# Designing a minibinder for a Metanogen output domain-containing protein

The target is a bacterial Metanogen output domain-containing protein, or possibly one domain of it.

Target sequence: MATEEKKKENLLEMLSYTVFGLAQGMWELFGDSSFATSTTIGDMMVARAEKAAGLEVQGETPDEILTEIVRLSVDELGLMEDGKAVFTGDHITIECDHCKGCTMCNGLQSHGVQPFYCSMFCMASSALREGTGHKNRFLSRKYDEGTKTCTIEIQTMQ

Starting binder sequence: SEFFDLDEFDGDMSPKDVAKAAVKLTFYLMDLVSDFLNGKDIDSEELQKQIDKIKKKIEKMDENDPNGKIIGFMLKTLLPTLEQVLKLN

Predicted complex (target, then binder):
């Protein structure tokens, strides 16, 4: 008979499989249209992070907003060990160091599921849309296993 | 610990709105599991009521309707984890 601690670990693992299956199923049903949900995912993630931290995301410029999202992800959520966002023209590069979401994202991408669910993309898209009104387009996600770093490329549309 | 309003899946929803509602349902499940694992009180009677509503919704889904197919998939995928939370609570 499993201990109570083991039962809770199994429940968390069961939840992880459920979320993985839902993301894969959404991609199979909607394809590229799944990216229409990224801002909704981001809205819900940012709201929960703000509640946990007791703050609201601040910033007037895209750079200020993305800096706050990275800070929130590192300092308040512990989602990743470090990160930075660079805004160059209409392009955004987000580098994420040891992001907790990468195991799921890597698994889903290996099954051909584009990362409409990526936490950093979703939160960045949500916060930029809220703070600037700009829409954002996903360009790429690349993961380096050797360094445990994820690089996300986004194009903002003014 | 707030329970999702299943009536949100009623009517002629656009595919985009169905997808967004499915995301909200997924976050409901994540919130519920998180609350349980952190030792927060879960209202077993209300959770059972929601599980019963989900089962009835699945039974009434028209699988020839594209929205019904999507909603049915989401509910069937979520249900085992909801039932496990109830069992462990």
């Amino acid at each position: 008979m499993a201990t109570e601690e083991k039962k809770k670990e199994n429940l968390l693992e069961m939840l992880s499989y459920t979320v993985f299956g839902l993301a894969q199923g959404m991609w199979e049903l909607f394809g590229d249209s799944s990216f229409a949900t990224s801002t909704t995912i981001g809205d819900m993630m940012v709201a929960r992070a703000e509640k946990a931290a007791g703050l609201e995301v601040q910033g007037e410029t895209p750079d200020e907003i993305l800096t706050e999202i990275v800070r929130l992800s590192v300092d308040e959520l512990g989602l990743m060990e470090d990160g930075k966002a660079v805004f160059t023209g209409d392009h955004i590069t987000i580098e994420c160091d040891h992001c907790k979401g990468c195991t799921m994202c890597n698994g889903l991408q290996s099954h051909g599921v584009q990362p409409f669910y990526c936490s950093m993309f979703c939160m960045a898209s949500s916060a930029l849309r809220e703070g600037t009104g700009h829409k954002n387009r996903f360009l790429s996600r690349k993961y380096d296993e050797g360094t445990k770093t994820c690089t996300i490329e986004i194009q903002t549309m003014q | 610990s707030e329970f999702f309003d299943l009536d949100e899946f009623d009517g002629d929803m656009s595919p985009k709105d169905v997808a967004k509602a499915a995301v909200k349902l997924t976050f409901y499940l994540m919130d519920l599991v998180s609350d349980f694992l952190n030792g927060k009180d879960i209202d077993s009677e209300e959770l059972q009521k929601q599980i019963d509503k989900i089962k009835k919704k699945i039974e009434k889904m028209d699988e020839n309707d594209p929205n019904g197919k999507i909603i049915g998939f989401m509910l069937k995928t979520l249900l085992p984890t909801l039932e496990q939370v109830l069992k462990l609570n």

Every structure and binding outcome here comes from a predictive model rather than from measurement.

## The first and third helices

What happens with A19G and F27K in the binder's first helix, where Ala19 touches the target's Phe30, and Phe27 lies against its Ile41, Met44, Met45 and Arg48? Computed binding goes down sharply, and the binder can no longer be placed reliably. Lysine probably suits that mostly greasy patch poorly, and glycine may loosen the helix. The starting design remains the running best.

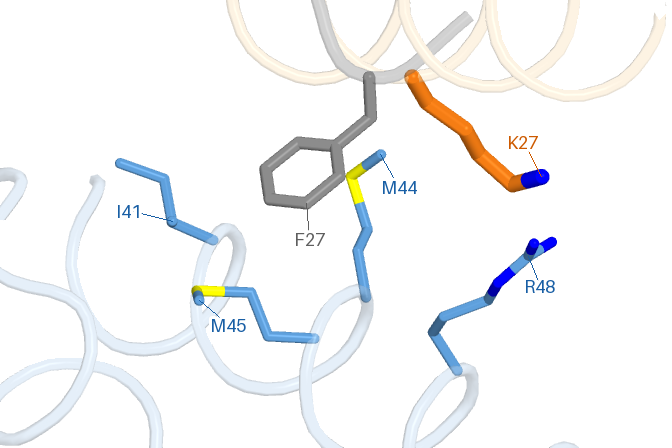
F27K beside the target's Ile41, Met44, Met45 and Arg48, with the old side chain gray, the new one orange and target residues blue. Throughout, dashed lines are the polar contacts of just the one model drawn; only those that persist from model to model count as bonds in the text.

How does the third helix take L78Y and L88I, given that Leu78 meets the target's Leu22, and Leu88 its Lys7 and Leu11? The calculation strongly disfavors the pair. Both positions keep their partners and Tyr78 adds the target's Thr18, while the binder's Val23 loses the target's Met26. Tyrosine's bulk may shift the fit, though either substitution could be responsible.

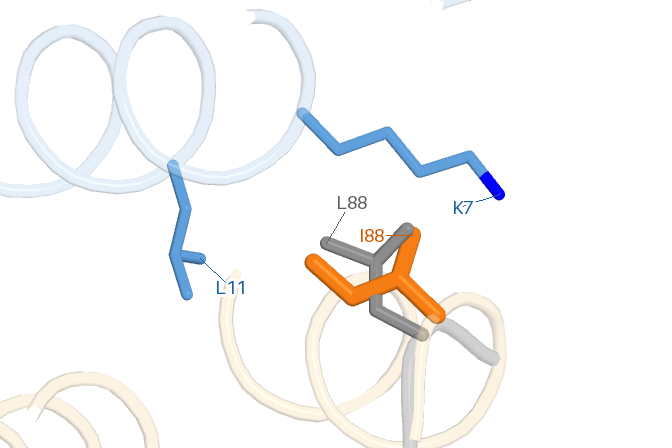
L88I with the target's Lys7 and Leu11.

The binder's Asp31 forms a salt bridge with the target's Arg48, and its Phe73 covers the target's Leu22 and Gly25, so what follows from D31M and F73G? Predicted affinity falls steeply, and no dependable binding arrangement emerges. Losing a charge pair and an aromatic ring together may be too much.

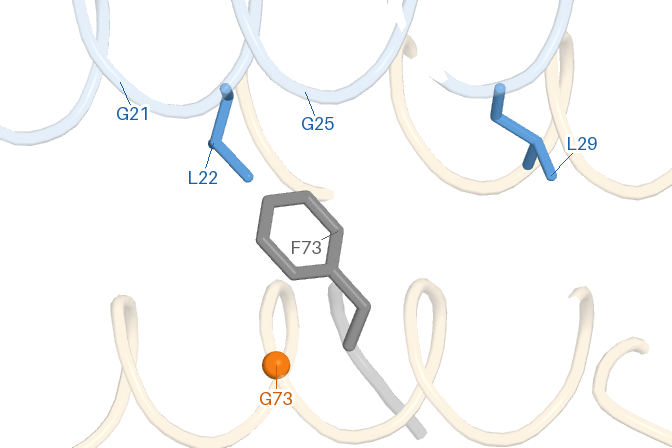
F73G with the target's Gly21, Leu22, Gly25 and Leu29.

What if F73G removes that ring alongside K16R, at a lysine touching the target's Ala36? Computed binding goes down. Gly73 has no lasting contact, Arg16 only grazes Ala36, and neighboring contacts rearrange. The milder loss hints that Asp31 matters in the previous trial, although neither trial isolates it.

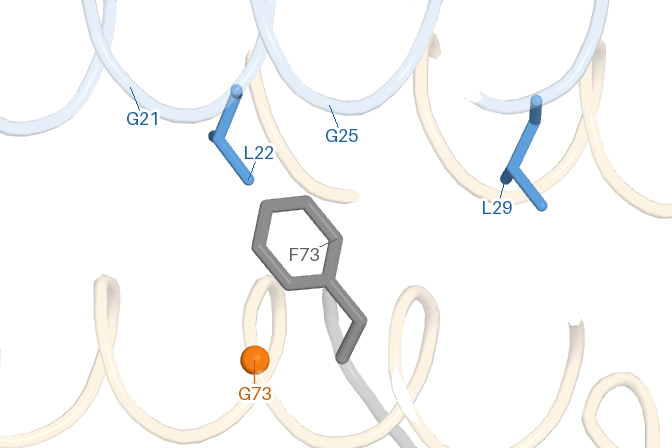
F73G near the target's Gly21, Leu22, Gly25 and Leu29.

How does T81V fare alone, replacing a threonine that hydrogen-bonds to the target's Thr18? Predicted affinity falls. Val81 rests against the target's Met14 and Thr18, but cannot make the hydrogen bond. Since the two side chains are similar in shape, the missing hydroxyl is the likely cause.

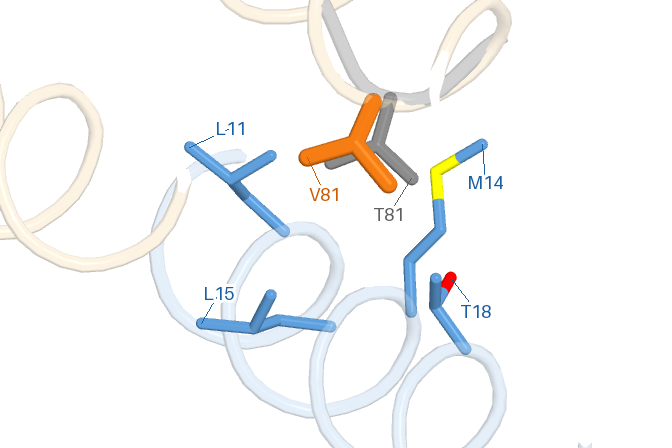
T81V among the target's Leu11, Met14, Leu15 and Thr18.

What do A19M and L37V do, where Ala19 touches the target's Phe30, and Leu37 its Lys8 and Leu12? Computed binding goes up, and this becomes the running best. Met19 extends to the target's Ser33 and Thr37 while keeping Phe30, and Val37 keeps its partners and adds a backbone hydrogen bond to Lys8. Either gain might outweigh the contacts lost elsewhere.

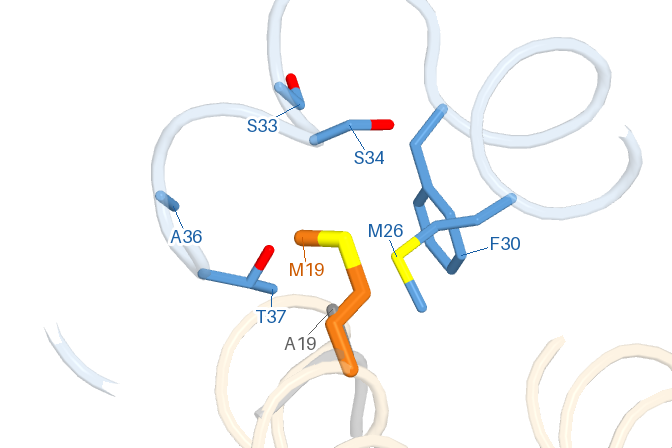
A19M with the target's Met26, Phe30, Ser33, Ser34, Ala36 and Thr37.

## The middle and margins of the interface

Consider F27Y, at the ring lying against the target's Ile41, Met44, Met45 and Arg48, with P80L, at a proline that brushes its Met14: what results? The pair is heavily disfavored by the calculation, which finds no trustworthy placement for the binder. The added hydroxyl may be hard to bury, or replacing proline may reshape the third helix.

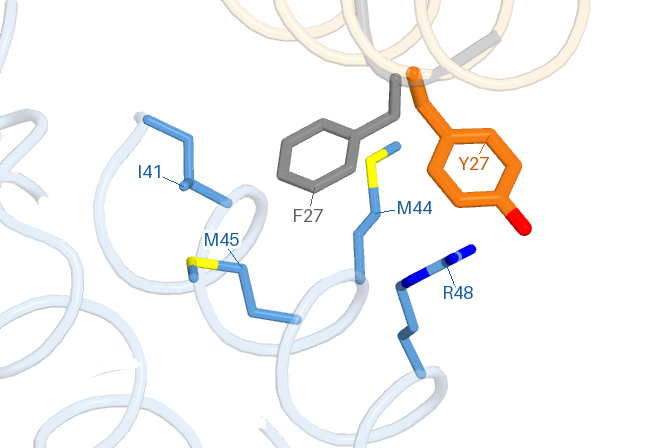
F27Y with the target's Ile41, Met44, Met45 and Arg48.

What about K20R and L78T, where Lys20 skims the target's Thr40 and Leu78 meets its Leu22? Predicted affinity holds about steady, so neither is kept. Arg20 finds no regular partner, while Thr78 still reaches Leu22. Position 78 apparently tolerates a smaller side chain.

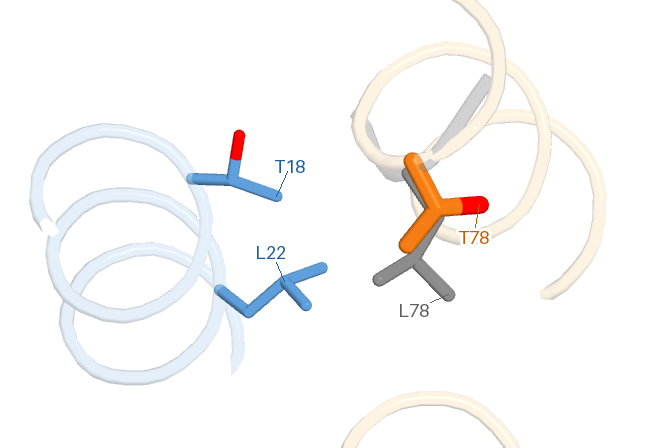
L78T with the target's Thr18 and Leu22.

Val18 has no steady contact, and Met30 touches the target's Leu15 and Val19, so how do V18L and M30I fare? The calculation favors them, and both join the running best. Leu18 only grazes the target's Phe30, and Ile30 keeps just Leu15. These contacts do not explain the gain, though leucine's preference for helices might contribute.

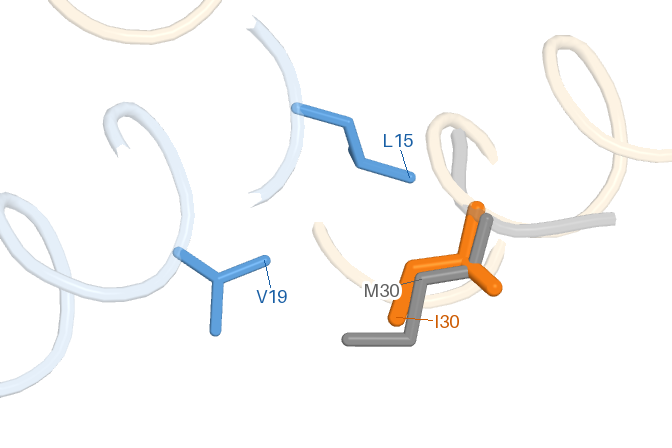
M30I with the target's Leu15 and Val19.

What comes of Y28F, at a tyrosine with no steady target contact, and Q84R, at a glutamine against the target's Leu11 and Met14? Computed binding hardly moves, and the running best stands. Phe28 stays uninvolved, and Arg84 keeps the same partners, probably through its hydrocarbon stem.

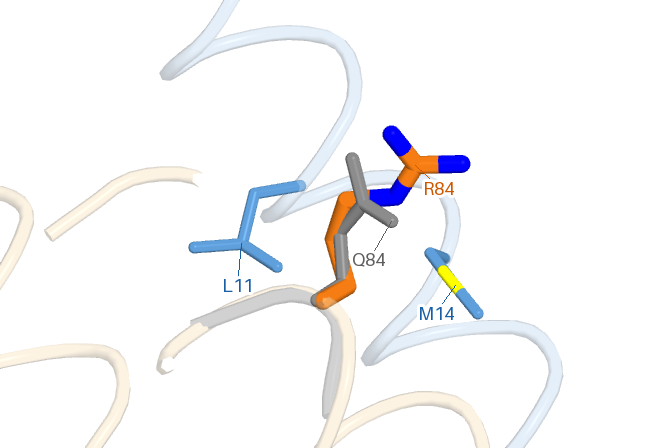
Q84R with the target's Leu11 and Met14.

Where do P15S and T81Q lead, with Pro15 lightly touching the target's Phe30 and Thr81 hydrogen-bonded to its Thr18? Predicted affinity falls a long way. Ser15 still brushes Phe30, while Gln81 keeps the Thr18 bond, adds one to the backbone of the target's Leu11, and touches its Met14 and Leu15. Glutamine may crowd the site, or the lost proline may matter, but extra contacts evidently guarantee nothing.

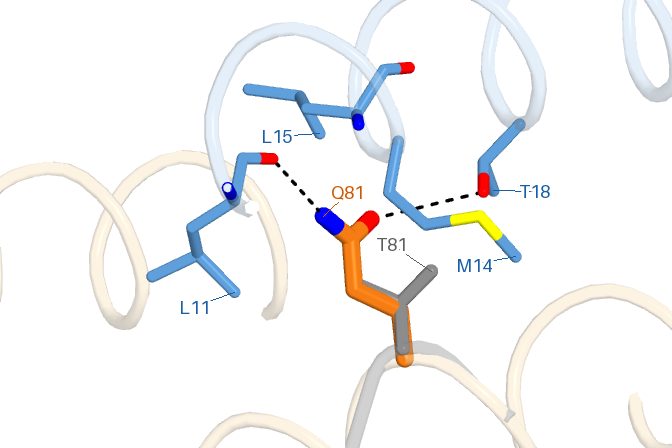
T81Q among the target's Leu11, Met14, Leu15 and Thr18.

What is the effect of I30V, which shortens the side chain touching the target's Leu15? Computed binding is essentially unchanged, and Ile30 stays. Valine still reaches Leu15, suggesting that either branched side chain serves.

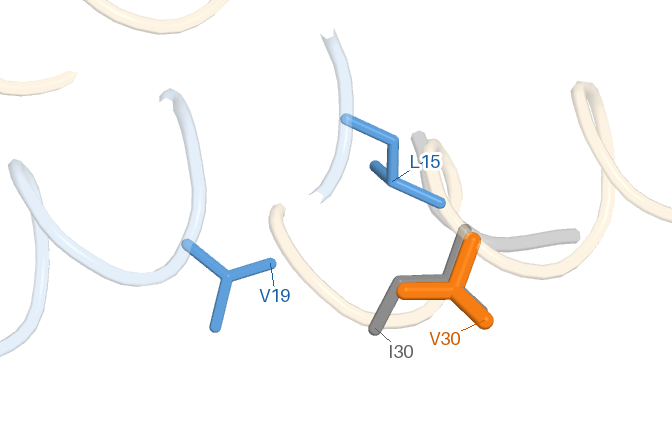
I30V with the target's Leu15 and Val19.

Neither the binder's Ser34 nor its loop residue Asp41 steadily touches the target, so what do S34M and D41P bring? The calculation shows no clear preference, and neither is carried forward. Met34 just reaches the target's Leu12 and Pro41 has no lasting contact, so both seem peripheral.

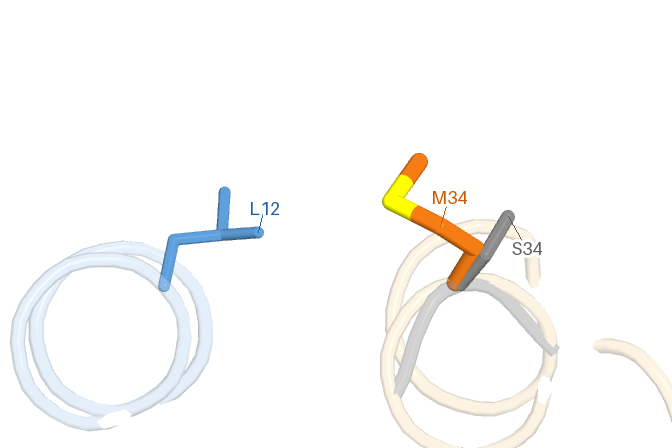
S34M near the target's Leu12.

## The third helix and its neighbors

How do F73T and T77R fare, when both old residues touch the target's Leu22, and Phe73 also covers its Gly25? Computed binding goes down. Arg77 keeps Leu22 and hydrogen-bonds to the backbone of the target's Gly21, but Thr73 loses steady contact. As with glycine, a small residue at 73 probably leaves this flat surface uncovered.

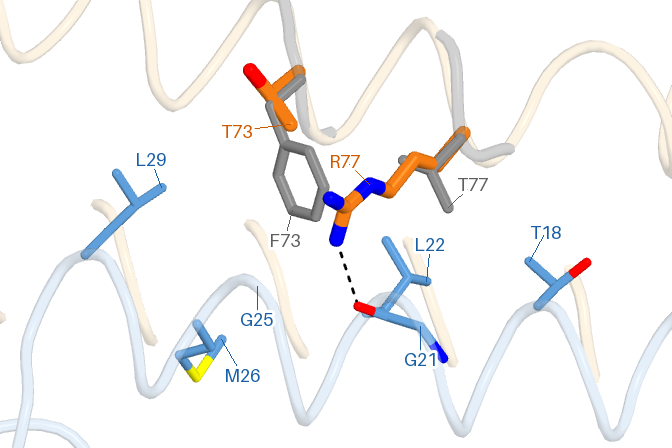
T77R and F73T with the target's Thr18, Gly21, Leu22, Gly25, Met26 and Leu29.

What happens when F27M and F73M replace the rings facing the target's Ile41, Met44, Met45 and Arg48 and its Leu22 and Gly25, respectively? Predicted affinity falls sharply. Met27 retains only Ile41 and Met44, and Met73 only Gly25. Greasiness alone seems insufficient, with a broad ring probably needed at one or both positions.

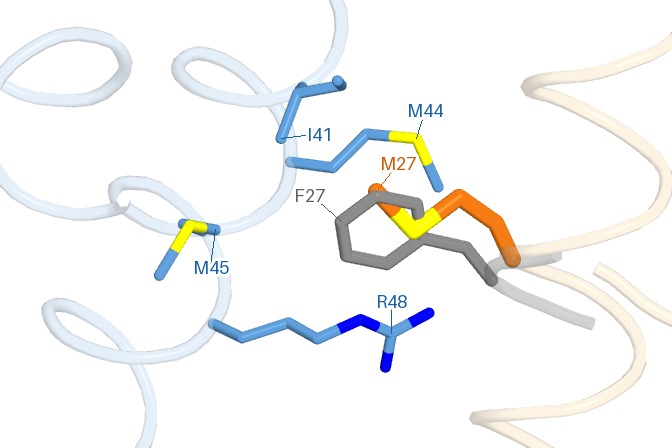
F27M with the target's Ile41, Met44, Met45 and Arg48.

And M74F, at a methionine that now only skims the target's Leu22? Predicted affinity rises, making this the running best. Phe74 nestles among the target's Leu22, Met26, Leu29 and Phe30, although the binder's Phe73 lets go of Leu22. The ring likely fills a hydrophobic hollow that methionine leaves mostly open.

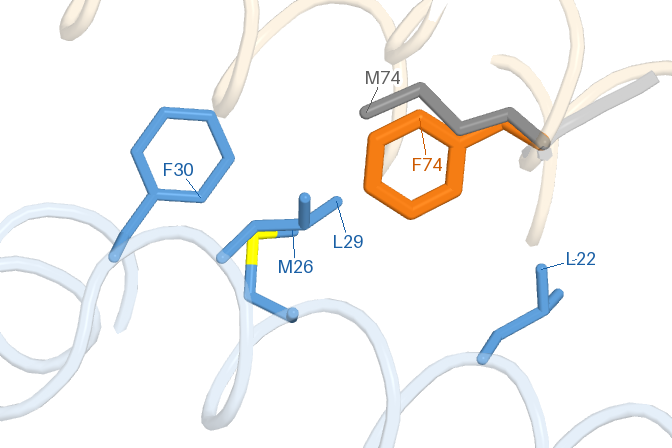
M74F among the target's Leu22, Met26, Leu29 and Phe30.

What do P15M and F36Q change, where Pro15 touches the target's Phe30, and Phe36 its Leu11? Computed binding stays about level, and the pair is not kept. Both new residues retain those partners, suggesting some freedom at these edge positions.

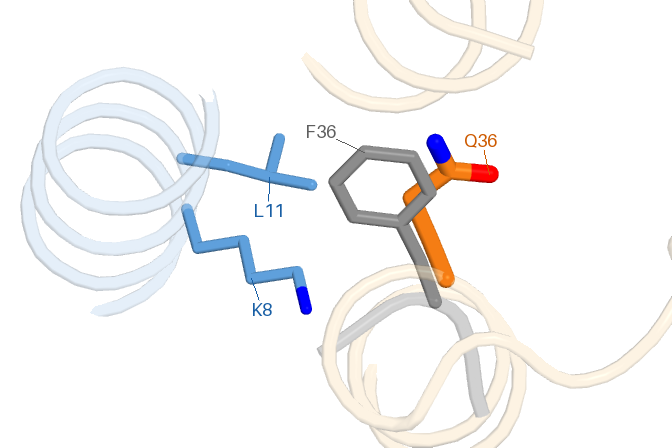
F36Q with the target's Lys8 and Leu11.

## The whole interface

The best design overall carries V18L, A19M, M30I, L37V and M74F, and the calculation strongly favors it over the start, with a confidently predicted interface.

Final binder sequence: SEFFDLDEFDGDMSPKDLMKAAVKLTFYLIDLVSDFVNGKDIDSEELQKQIDKIKKKIEKMDENDPNGKIIGFFLKTLLPTLEQVLKLN

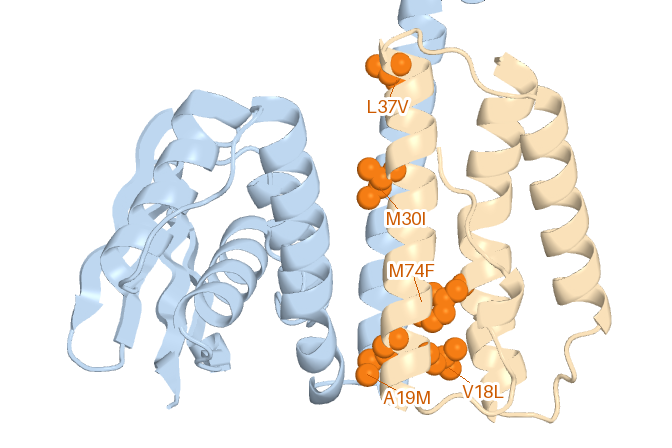
The final complex, with the target pale blue, the binder pale orange and side chains that differ from the start as orange spheres.

The predictions favor a largely hydrophobic face formed by the binder's first and third helices. Its best-supported gain is Phe74, among the target's Leu22, Met26, Leu29 and Phe30. Phe27, against the target's Ile41, Met44, Met45 and Arg48, and Phe73, over its Gly25, also appear worth keeping, since every trial replacing either is disfavored, though always with a second substitution present.

The favored design also has a long Met19 reaching the target's Phe30 and Thr37, Val37 by its Lys8 and Leu12, and Leu18 at the margin, each adopted as part of a pair. Position 30 accepts isoleucine or valine against the target's Leu15. Among polar contacts, the predictions favor a small hydroxyl-bearing Thr81 bonded to the target's Thr18 and, less certainly, an acidic Asp31 opposite its Arg48.

They argue against shrinking position 73, putting charge or polarity at 27, removing the hydroxyl at 81, and possibly adding bulk at 78 or 81.